# Substitutions at the interface of a minibinder and a bacterial protein

The target is a bacterial glycosyltransferase 2-like domain-containing protein.

Target sequence: MPASNRATLAVIIVAKNEAADIGDCIRSVRDWADDVIVFDSGSTDGTQDICRQLGARVFETDWPGYGEQSNRALREARTDWVLSLDADERISPELRAEMIAVLESGSPHTVYSMPRSSSFCGRFMKHSGWWPDRIRRFFKREQVTFFDAPVHSHLVFEGTVGDFRAPIIHYSIPDLKAALDKANDYSTAGAAAAYAKGKRASLGSAIGHGLWAFIRTYIIQRGFLDGAEGFMLAVSNAEGTYYRYVKLMMLHRYGKL

Starting minibinder sequence: MFEQEEKLFKEFKKKAKKYLKENPDTLKGKLVRIFYEDTVDLYEEKKAKGREGNLPFNIDIII

This is the structural model for those sequences.
């Protein structure tokens, strides 16, 4: 149990169709957070009910973009500190202890960063550009806002940043089917975005980008130290990058994929 | 912290764009373009997701 003068914490989560993950996310914070706030933008898979059963306050809204949705959730927080958490993330017991220490002792810092430990095909990656993957998710409620843009989620604040050592846990890509599905989806979306900006590609540039993505992941980012999964991820990045550029080329050549 | 990273990224873009304007068709120019585009994509993705991150390596090593 926290000390009687402990600062208060709200956890804010934006979600849509996260029924598979949201329960574990909330359970990782429910026992020690003073408030759990979920902004749901139209789930059809029972996400809202799971959140309510676990004691979260659920707000059902439209989707105004990530920054404004996060600010909506932030405005509902009435606590001293806020933790911003994605529905597919969980707080490790060690990170919980670091956060509780700050809530009990106070802090000169406005914002805290922490590493995110993400798994690929069952392995938590220690290299390959996936670790330490530091993100800023824990902050003083009244001194911080989210940047209001459709896809940006960075914090706007003045003051200093403290560093937590223990990670947020993220079960990112569970198997190779998921890796291939994401590579296909992300390469399509990336090609469309680049096309809208007037960017062009050739087969040579697509091959060059694919080869470079492998070298960057496996050699430069030391993916060779992540076992077989390091090589598999480097190939996955190469495939995704190659397809993004060749899809961009096809959009310009034929107007379709 | 993002301010310091953003300054470095802007310097990276400036140097890379100058080199590419002066060397558009050479083999090295084509390789620098791949490196430049990859680095820009990585930085923009990390910034969009609110992540901390350094550039993979210094542009001066490539140029």
């Amino acid at each position: 149990m926290p000390a009687s003068n402990r600062a208060t914490l709200a956890v804010i989560i934006v979600a849509k169709n996260e029924a598979a993950d949201i329960g574990d996310c909330i359970r990782s914070v429910r026992d020690w957070a003073d408030d759990v706030i979920v902004f749901d933008s139209g789930s059809t898979d029972g996400t809202q009910d799971i959140c309510r059963q676990l004691g979260a306050r659920v707000f059902e809204t439209d989707w105004p973009g990530y920054g404004e949705q996060s600010n909506r959730a932030l405005r509902e927080a009435r606590t001293d500190w806020v933790l911003s958490l994605d529905a597919d993330e969980r707080i490790s017991p060690e990170l919980r202890a670091e956060m509780i220490a700050v809530l009990e002792s106070g802090s000169p810092h406005t914002v805290y960063s922490m590493p995110r430990s993400s798994s690929f095909c069952g392995r938590f990656m220690k290299h390959s550009g996936w670790w330490p993957d530091r993100i800023r998710r824990f902050f003083k409620r009244e001194q911080v806002t989210f940047f209001d843009a459709p896809v940006h989620s960075h914090l706007v604040f003045e003051g200093t940043v403290g560093d937590f050592r223990a990670p947020i846990i993220h079960y990112s890509i569970p198997d190779l089917k998921a890796a291939l599905d994401k590579a296909n989806d992300y390469s399509t979306a990336g090609a469309a975005a680049a096309y809208a900006k007037g960017k062009r590609a050739s087969l040579g540039s697509a091959i060059g980008h694919g080869l470079w993505a492998f070298i960057r992941t496996y050699i430069i980012q030391r993916g060779f130290l992540d076992g077989a999964e390091g090589f598999m991820l480097a190939v996955s990045n190469a495939e995704g990058t190659y397809y993004r550029y060749v899809k961009l080329m096809m959009l310009h050549r034929y107007g379709k994929l | 912290m993002f301010e310091q990273e953003e300054k470095l990224f802007k310097e990276f873009k400036k140097k890379a764009k100058k080199y590419l304007k002066e060397n558009p068709d050479t083999l090295k120019g084509k390789l620098v373009r791949i490196f430049y585009e990859d680095t820009v994509d990585l930085y923009e993705e990390k910034k969009a997701k609110g992540r901390e991150g350094n550039l993979p390596f210094n542009i001066d090593i490539i140029i």

All structures and binding outcomes here are a model's predictions, and none is measured in an experiment.

## The binder's helices

The first mutant carries E5→M, in helix 1 of the binder, where the glutamate makes no lasting contact with the target. Predicted affinity is essentially unchanged. The methionine finds no partner either, and although the binder's F2 loses its packing against target R136 and its E52 loses a backbone hydrogen bond to target R134, no clear cost follows. The starting design remains the reference, the best design so far, from which each mutant is made and against which it is judged.

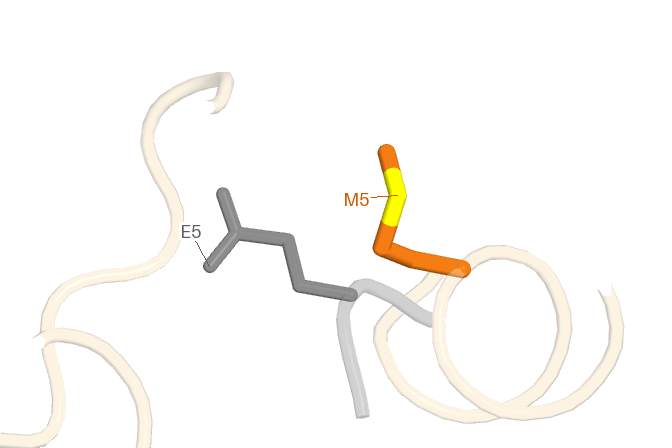
E5→M, with the old side chain in gray and the new in orange; target residues, blue elsewhere, are too distant to appear. In every panel, a dashed line is a polar contact in that particular model; the text counts only contacts that most of the models share.

In helix 2, F35→W replaces a phenylalanine that rests against target W212. This mutant is more likely to bind, by the model, and becomes the reference. W35 keeps the same partner, and the binder's L31 now joins it. Farther away, the binder's N54 gains contact with target G129 and a hydrogen bond to the backbone of target W131. The larger aromatic ring may seat the helix in a way that also benefits the loop after it.

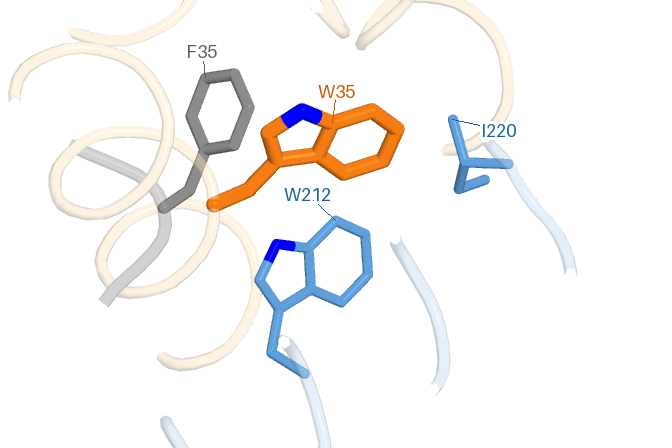
F35→W beside target W212 and I220.

## The loop after helix 2

F2→T + N54→K + P56→L alters helix 1 and the loop together. In the reference, F2 lies against target R136 and P56 against target R216, while N54 touches target G129 and forms hydrogen bonds with W131 and Q221. Predicted affinity falls. T2 and K54 hold no stable contacts, L56 meets target I220, and the binder's L31 leaves target W212. The binder's A48 and E52 gain packing against target H152 and R136, respectively, but E52 also nears the like-charged target D163. The lost contacts probably outweigh the gains, though no single substitution can be blamed.

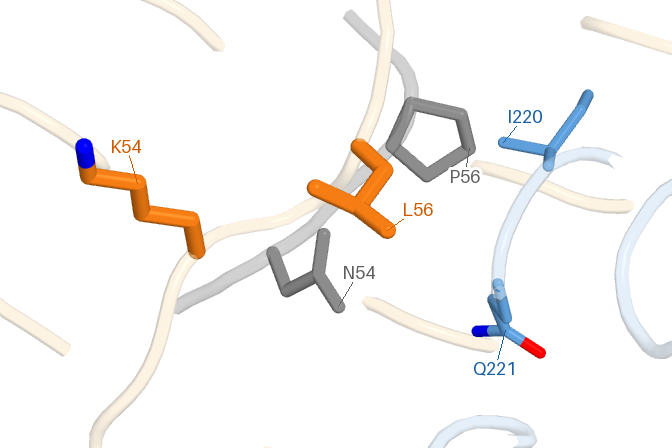
N54→K + P56→L near target I220 and Q221, with the old binder superimposed on the new pose.

E52→K reverses the charge of a loop residue whose backbone is hydrogen-bonded to that of target R134. The substitution is expected to reduce affinity. The bond survives and the binder's A48 gains contact with target H152, so the contacts alone do not explain the result. One possibility is that lysine is repelled by the target's positively charged R134 and R136.

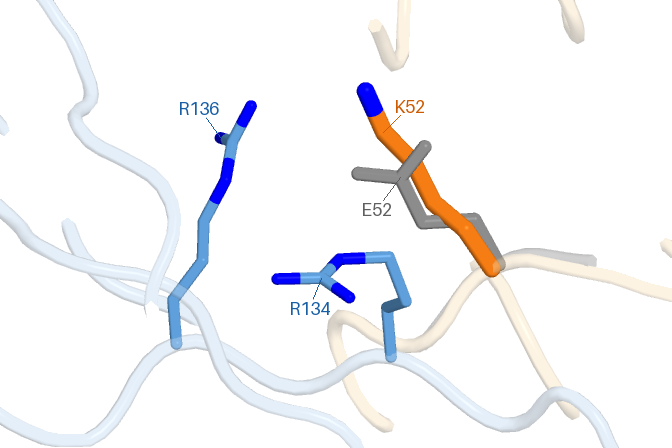
E52→K beside target R134 and R136.

In L8→K + G50→Q + I62→L, only the glycine starts with any regular contact, brushing target R134, I135, R136, S153 and H154. By the model, this mutant is less likely to bind. The binder adopts a different pose, with Q50 grazing target Y186, L62 against target R216 and K8 making no lasting contact. Glutamine may not fit where glycine does, but the other substitutions could also contribute.

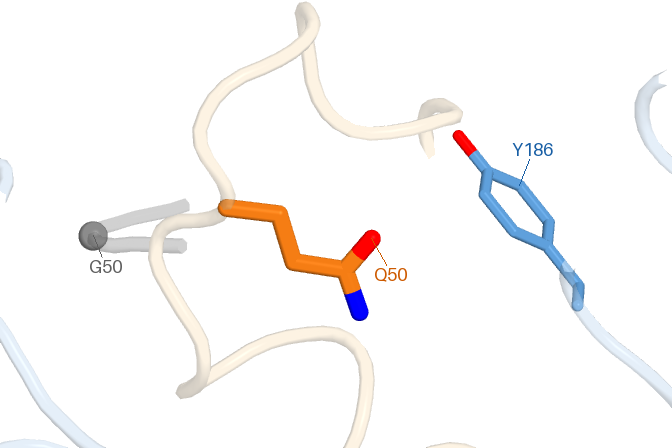
G50→Q and target Y186, with the old binder superimposed on the new pose.

## The middle of helix 2 and the N terminus

D38→N removes the charge from a helix 2 aspartate that forms a salt bridge with target R216 and both packs against and hydrogen-bonds to target W212. Predicted affinity falls sharply. N38 still touches W212 but loses the hydrogen bond to it, and a hydrogen bond to R216 replaces the salt bridge. The binder's E37 also loses its packing against target H209. Because asparagine and aspartate are nearly the same size, the negative charge is probably what matters.

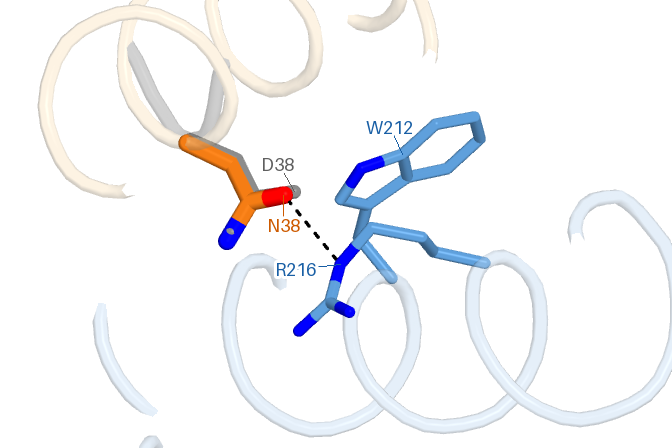
D38→N with target W212 and R216.

At the binder's N terminus, M1→K replaces a methionine in glancing contact with target R134. The model finds the mutant less likely to bind. K1 does form a salt bridge with target D163, so the contacts offer no obvious cause. An exposed ion pair at a flexible chain end is often worth little, and the target's nearby arginines may offset it.

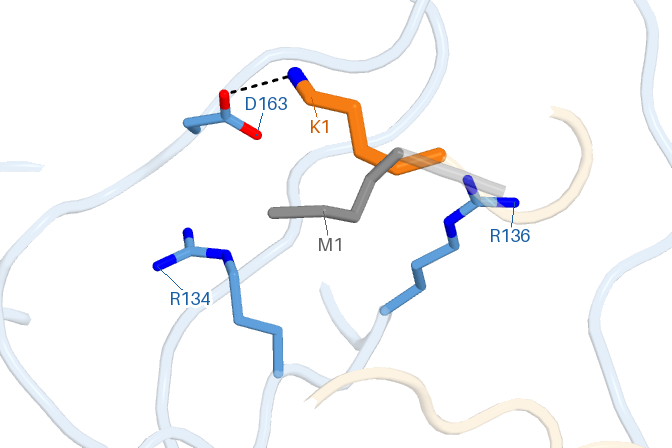
M1→K among target R134, R136 and D163.

## The loop and the start of helix 1

G53→V adds a branched side chain to a loop position that only skims target P132. Predicted affinity holds about level, and the reference is kept. V53 has no stable partner, but its neighbours adjust: E52 gains packing and a hydrogen bond with target R134, P56 reaches target I220, and N54 loses its hydrogen bond to target W131. These changes may roughly cancel.

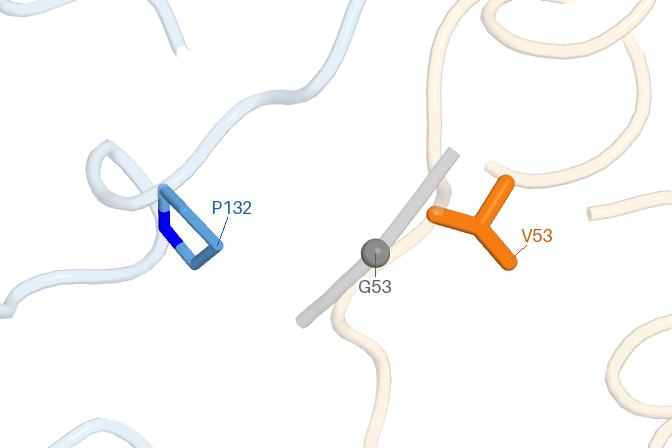
G53→V next to target P132.

F2→V removes the aromatic ring that lies against target R136. A reduction in affinity is expected. Valine hardly reaches the arginine, and the binder's N54 loses its contacts with target G129, W131 and Q221. An aromatic face is a good partner for arginine's flat, charged group, and this pairing may also help hold the loop in place.

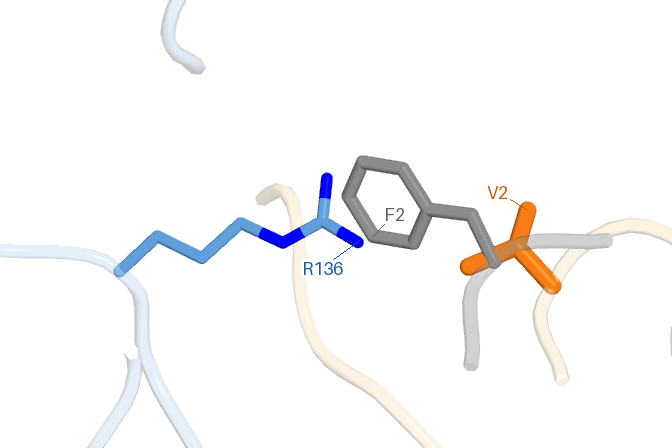
F2→V beside target R136.

N54→R changes only the asparagine that contacts target G129, W131 and Q221. The mutant is less likely to bind, according to the model. R54 makes just marginal contact with target P132 and Q221, and the hydrogen bonds are gone. Together with the earlier lysine, this suggests that a long, positive side chain fits the site poorly.

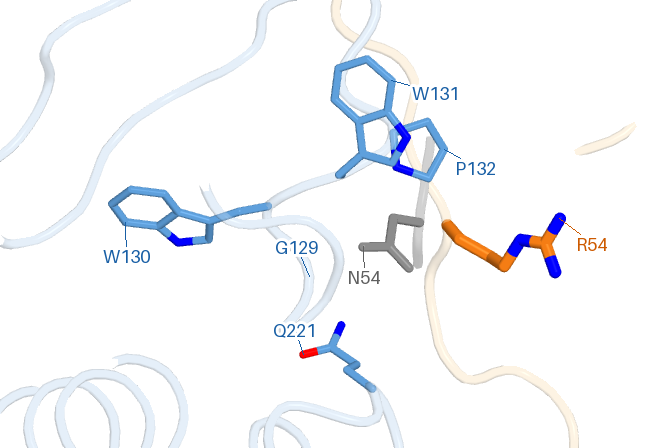
N54→R near target G129, W130, W131, P132 and Q221.

## Along helix 2

L42→P replaces a helix 2 leucine that leans on target R216. Predicted affinity drops steeply, and the model cannot place the binder with confidence, so no new contacts can be assigned. Proline lacks the backbone amide hydrogen that a helix needs, and it probably distorts this one as well as removing the leucine's packing.

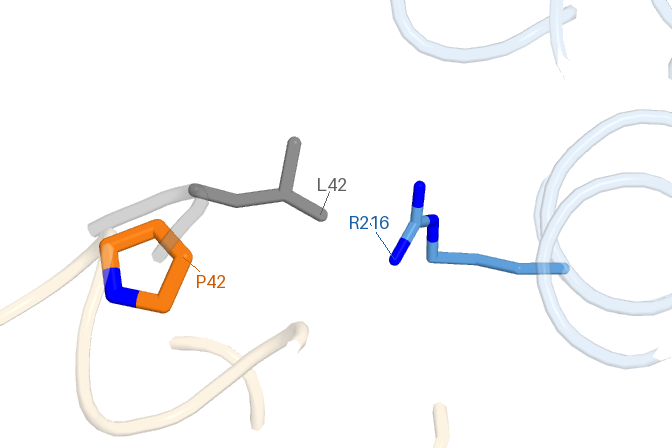
L42→P and target R216.

F2→Y + E37→S + G53→I spans both helices and the loop. F2 contacts target R136, E37 packs against and hydrogen-bonds to target H209, and G53 grazes target P132. The combination is expected to reduce affinity greatly. Y2 stays against R136, S37 trades H209 for a hydrogen bond to target Y245, and I53 has no lasting partner. The binder's E52 gains packing against target R134, but its L31 leaves target W212 and its N54 leaves target G129 and W131. Losing H209 is a plausible cause, although E37→S is not tested alone.

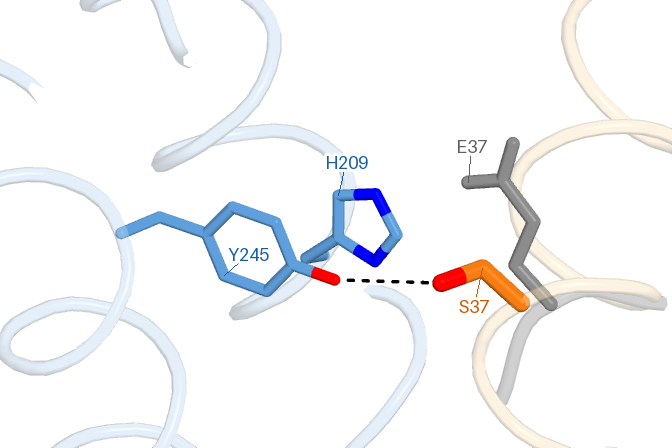
E37→S with target H209 and Y245.

## The loop beside target W131 to I135

R51→Y replaces a loop arginine that lies against target I135, close to the like-charged target R116. By the model, binding becomes far less likely. Y51 makes no stable contact. The binder also loses the backbone bond from E52 to target R134, along with the packing of L31 against target W212 and of N54 against target G129. New contacts from E52 to target R136 and from P56 to target Q221 apparently do not compensate. Arginine may anchor the loop despite the nearby positive charge.

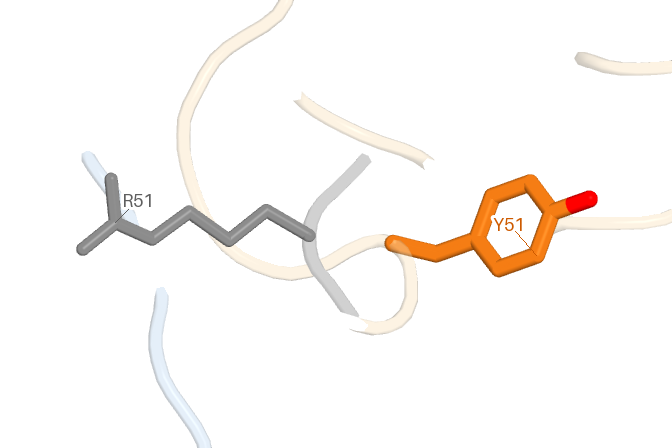
R51→Y, with the old binder superimposed on the new pose and no target residue near enough to draw.

L8→Q + E52→S + N54→P changes a helix 1 leucine with no regular target contact, the glutamate whose backbone pairs with target R134, and the asparagine that contacts target G129, W131 and Q221. Predicted affinity rises, and this mutant becomes the reference. Q8 still has no partner, S52 preserves the backbone bond, and P54 rests against target W131 and P132. The binder's A48 also meets target H152. Proline may stiffen the loop and replace hydrogen bonds with ring packing, but the gain belongs to the substitutions as a group.

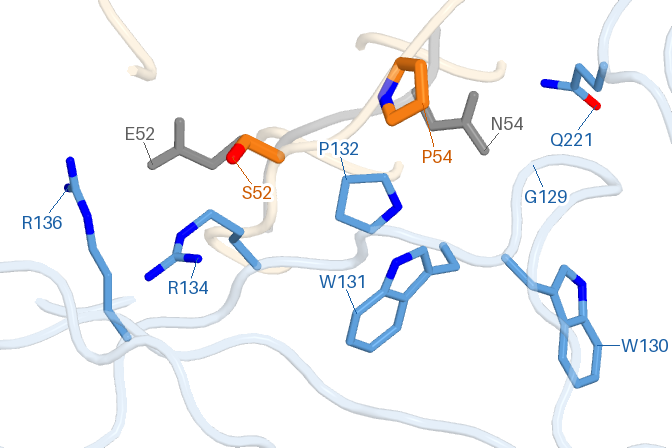
E52→S + N54→P beside target G129, W131, P132, R134 and Q221.

K49→F + P54→N + P56→D replaces residues that contact, in turn, target H152, the W131 and P132 pair, and R216. The predicted loss of affinity is large. F49 lies against target A189 instead, and D56 only brushes target I220 and Q221. N54 touches target G129 and forms hydrogen bonds with G129, P132 and Q221. Removing both prolines may loosen the loop, though that effect cannot be separated from the change at position 49 or the new charge at 56.

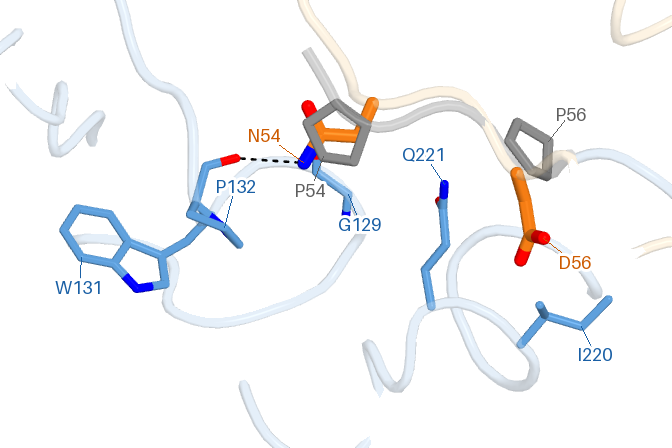
P54→N + P56→D near target G129, W131, P132, I220 and Q221, with the old binder superimposed on the new pose.

## The whole interface

The best design carries L8→Q + F35→W + E52→S + N54→P. By the model, it is far more likely to bind than the starting design, and its interface is predicted with confidence.

Final sequence: MFEQEEKQFKEFKKKAKKYLKENPDTLKGKLVRIWYEDTVDLYEEKKAKGRSGPLPFNIDIII

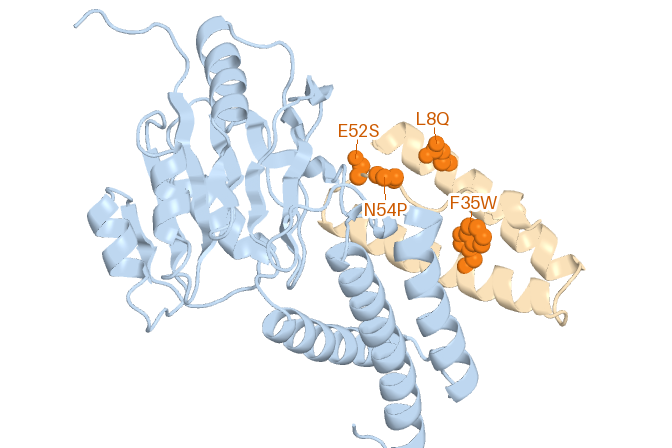
The final complex, with the target in pale blue, the binder in pale orange and the side chains that differ from the start as orange spheres.

The predictions favor an unbroken helix 2 that gathers hydrophobic side chains, L31, I34 and W35, around target W212. Tryptophan at 35 is the only substitution that raises predicted affinity on its own. Acidic residues follow along the helix: E37 meets target H209, D38 pairs with target R216, and D41 pairs with target R244. The evidence for charge is strongest at 38. L42 adds packing against R216, and A48 and K49 against target H152.

In the loop, the model favors arginine at 51, which in the final design contacts target I135 and forms a salt bridge with target D133. It also favors a backbone pairing between position 52 and target R134, with serine or glutamate there, and a compact residue at 54, proline in the best design. In helix 1, position 2 appears to need an aromatic ring against target R136.

The predictions argue against proline at 42, a neutral residue at 38, tyrosine at 51, a small side chain at 2, and added positive charge at 1, 52 or 54.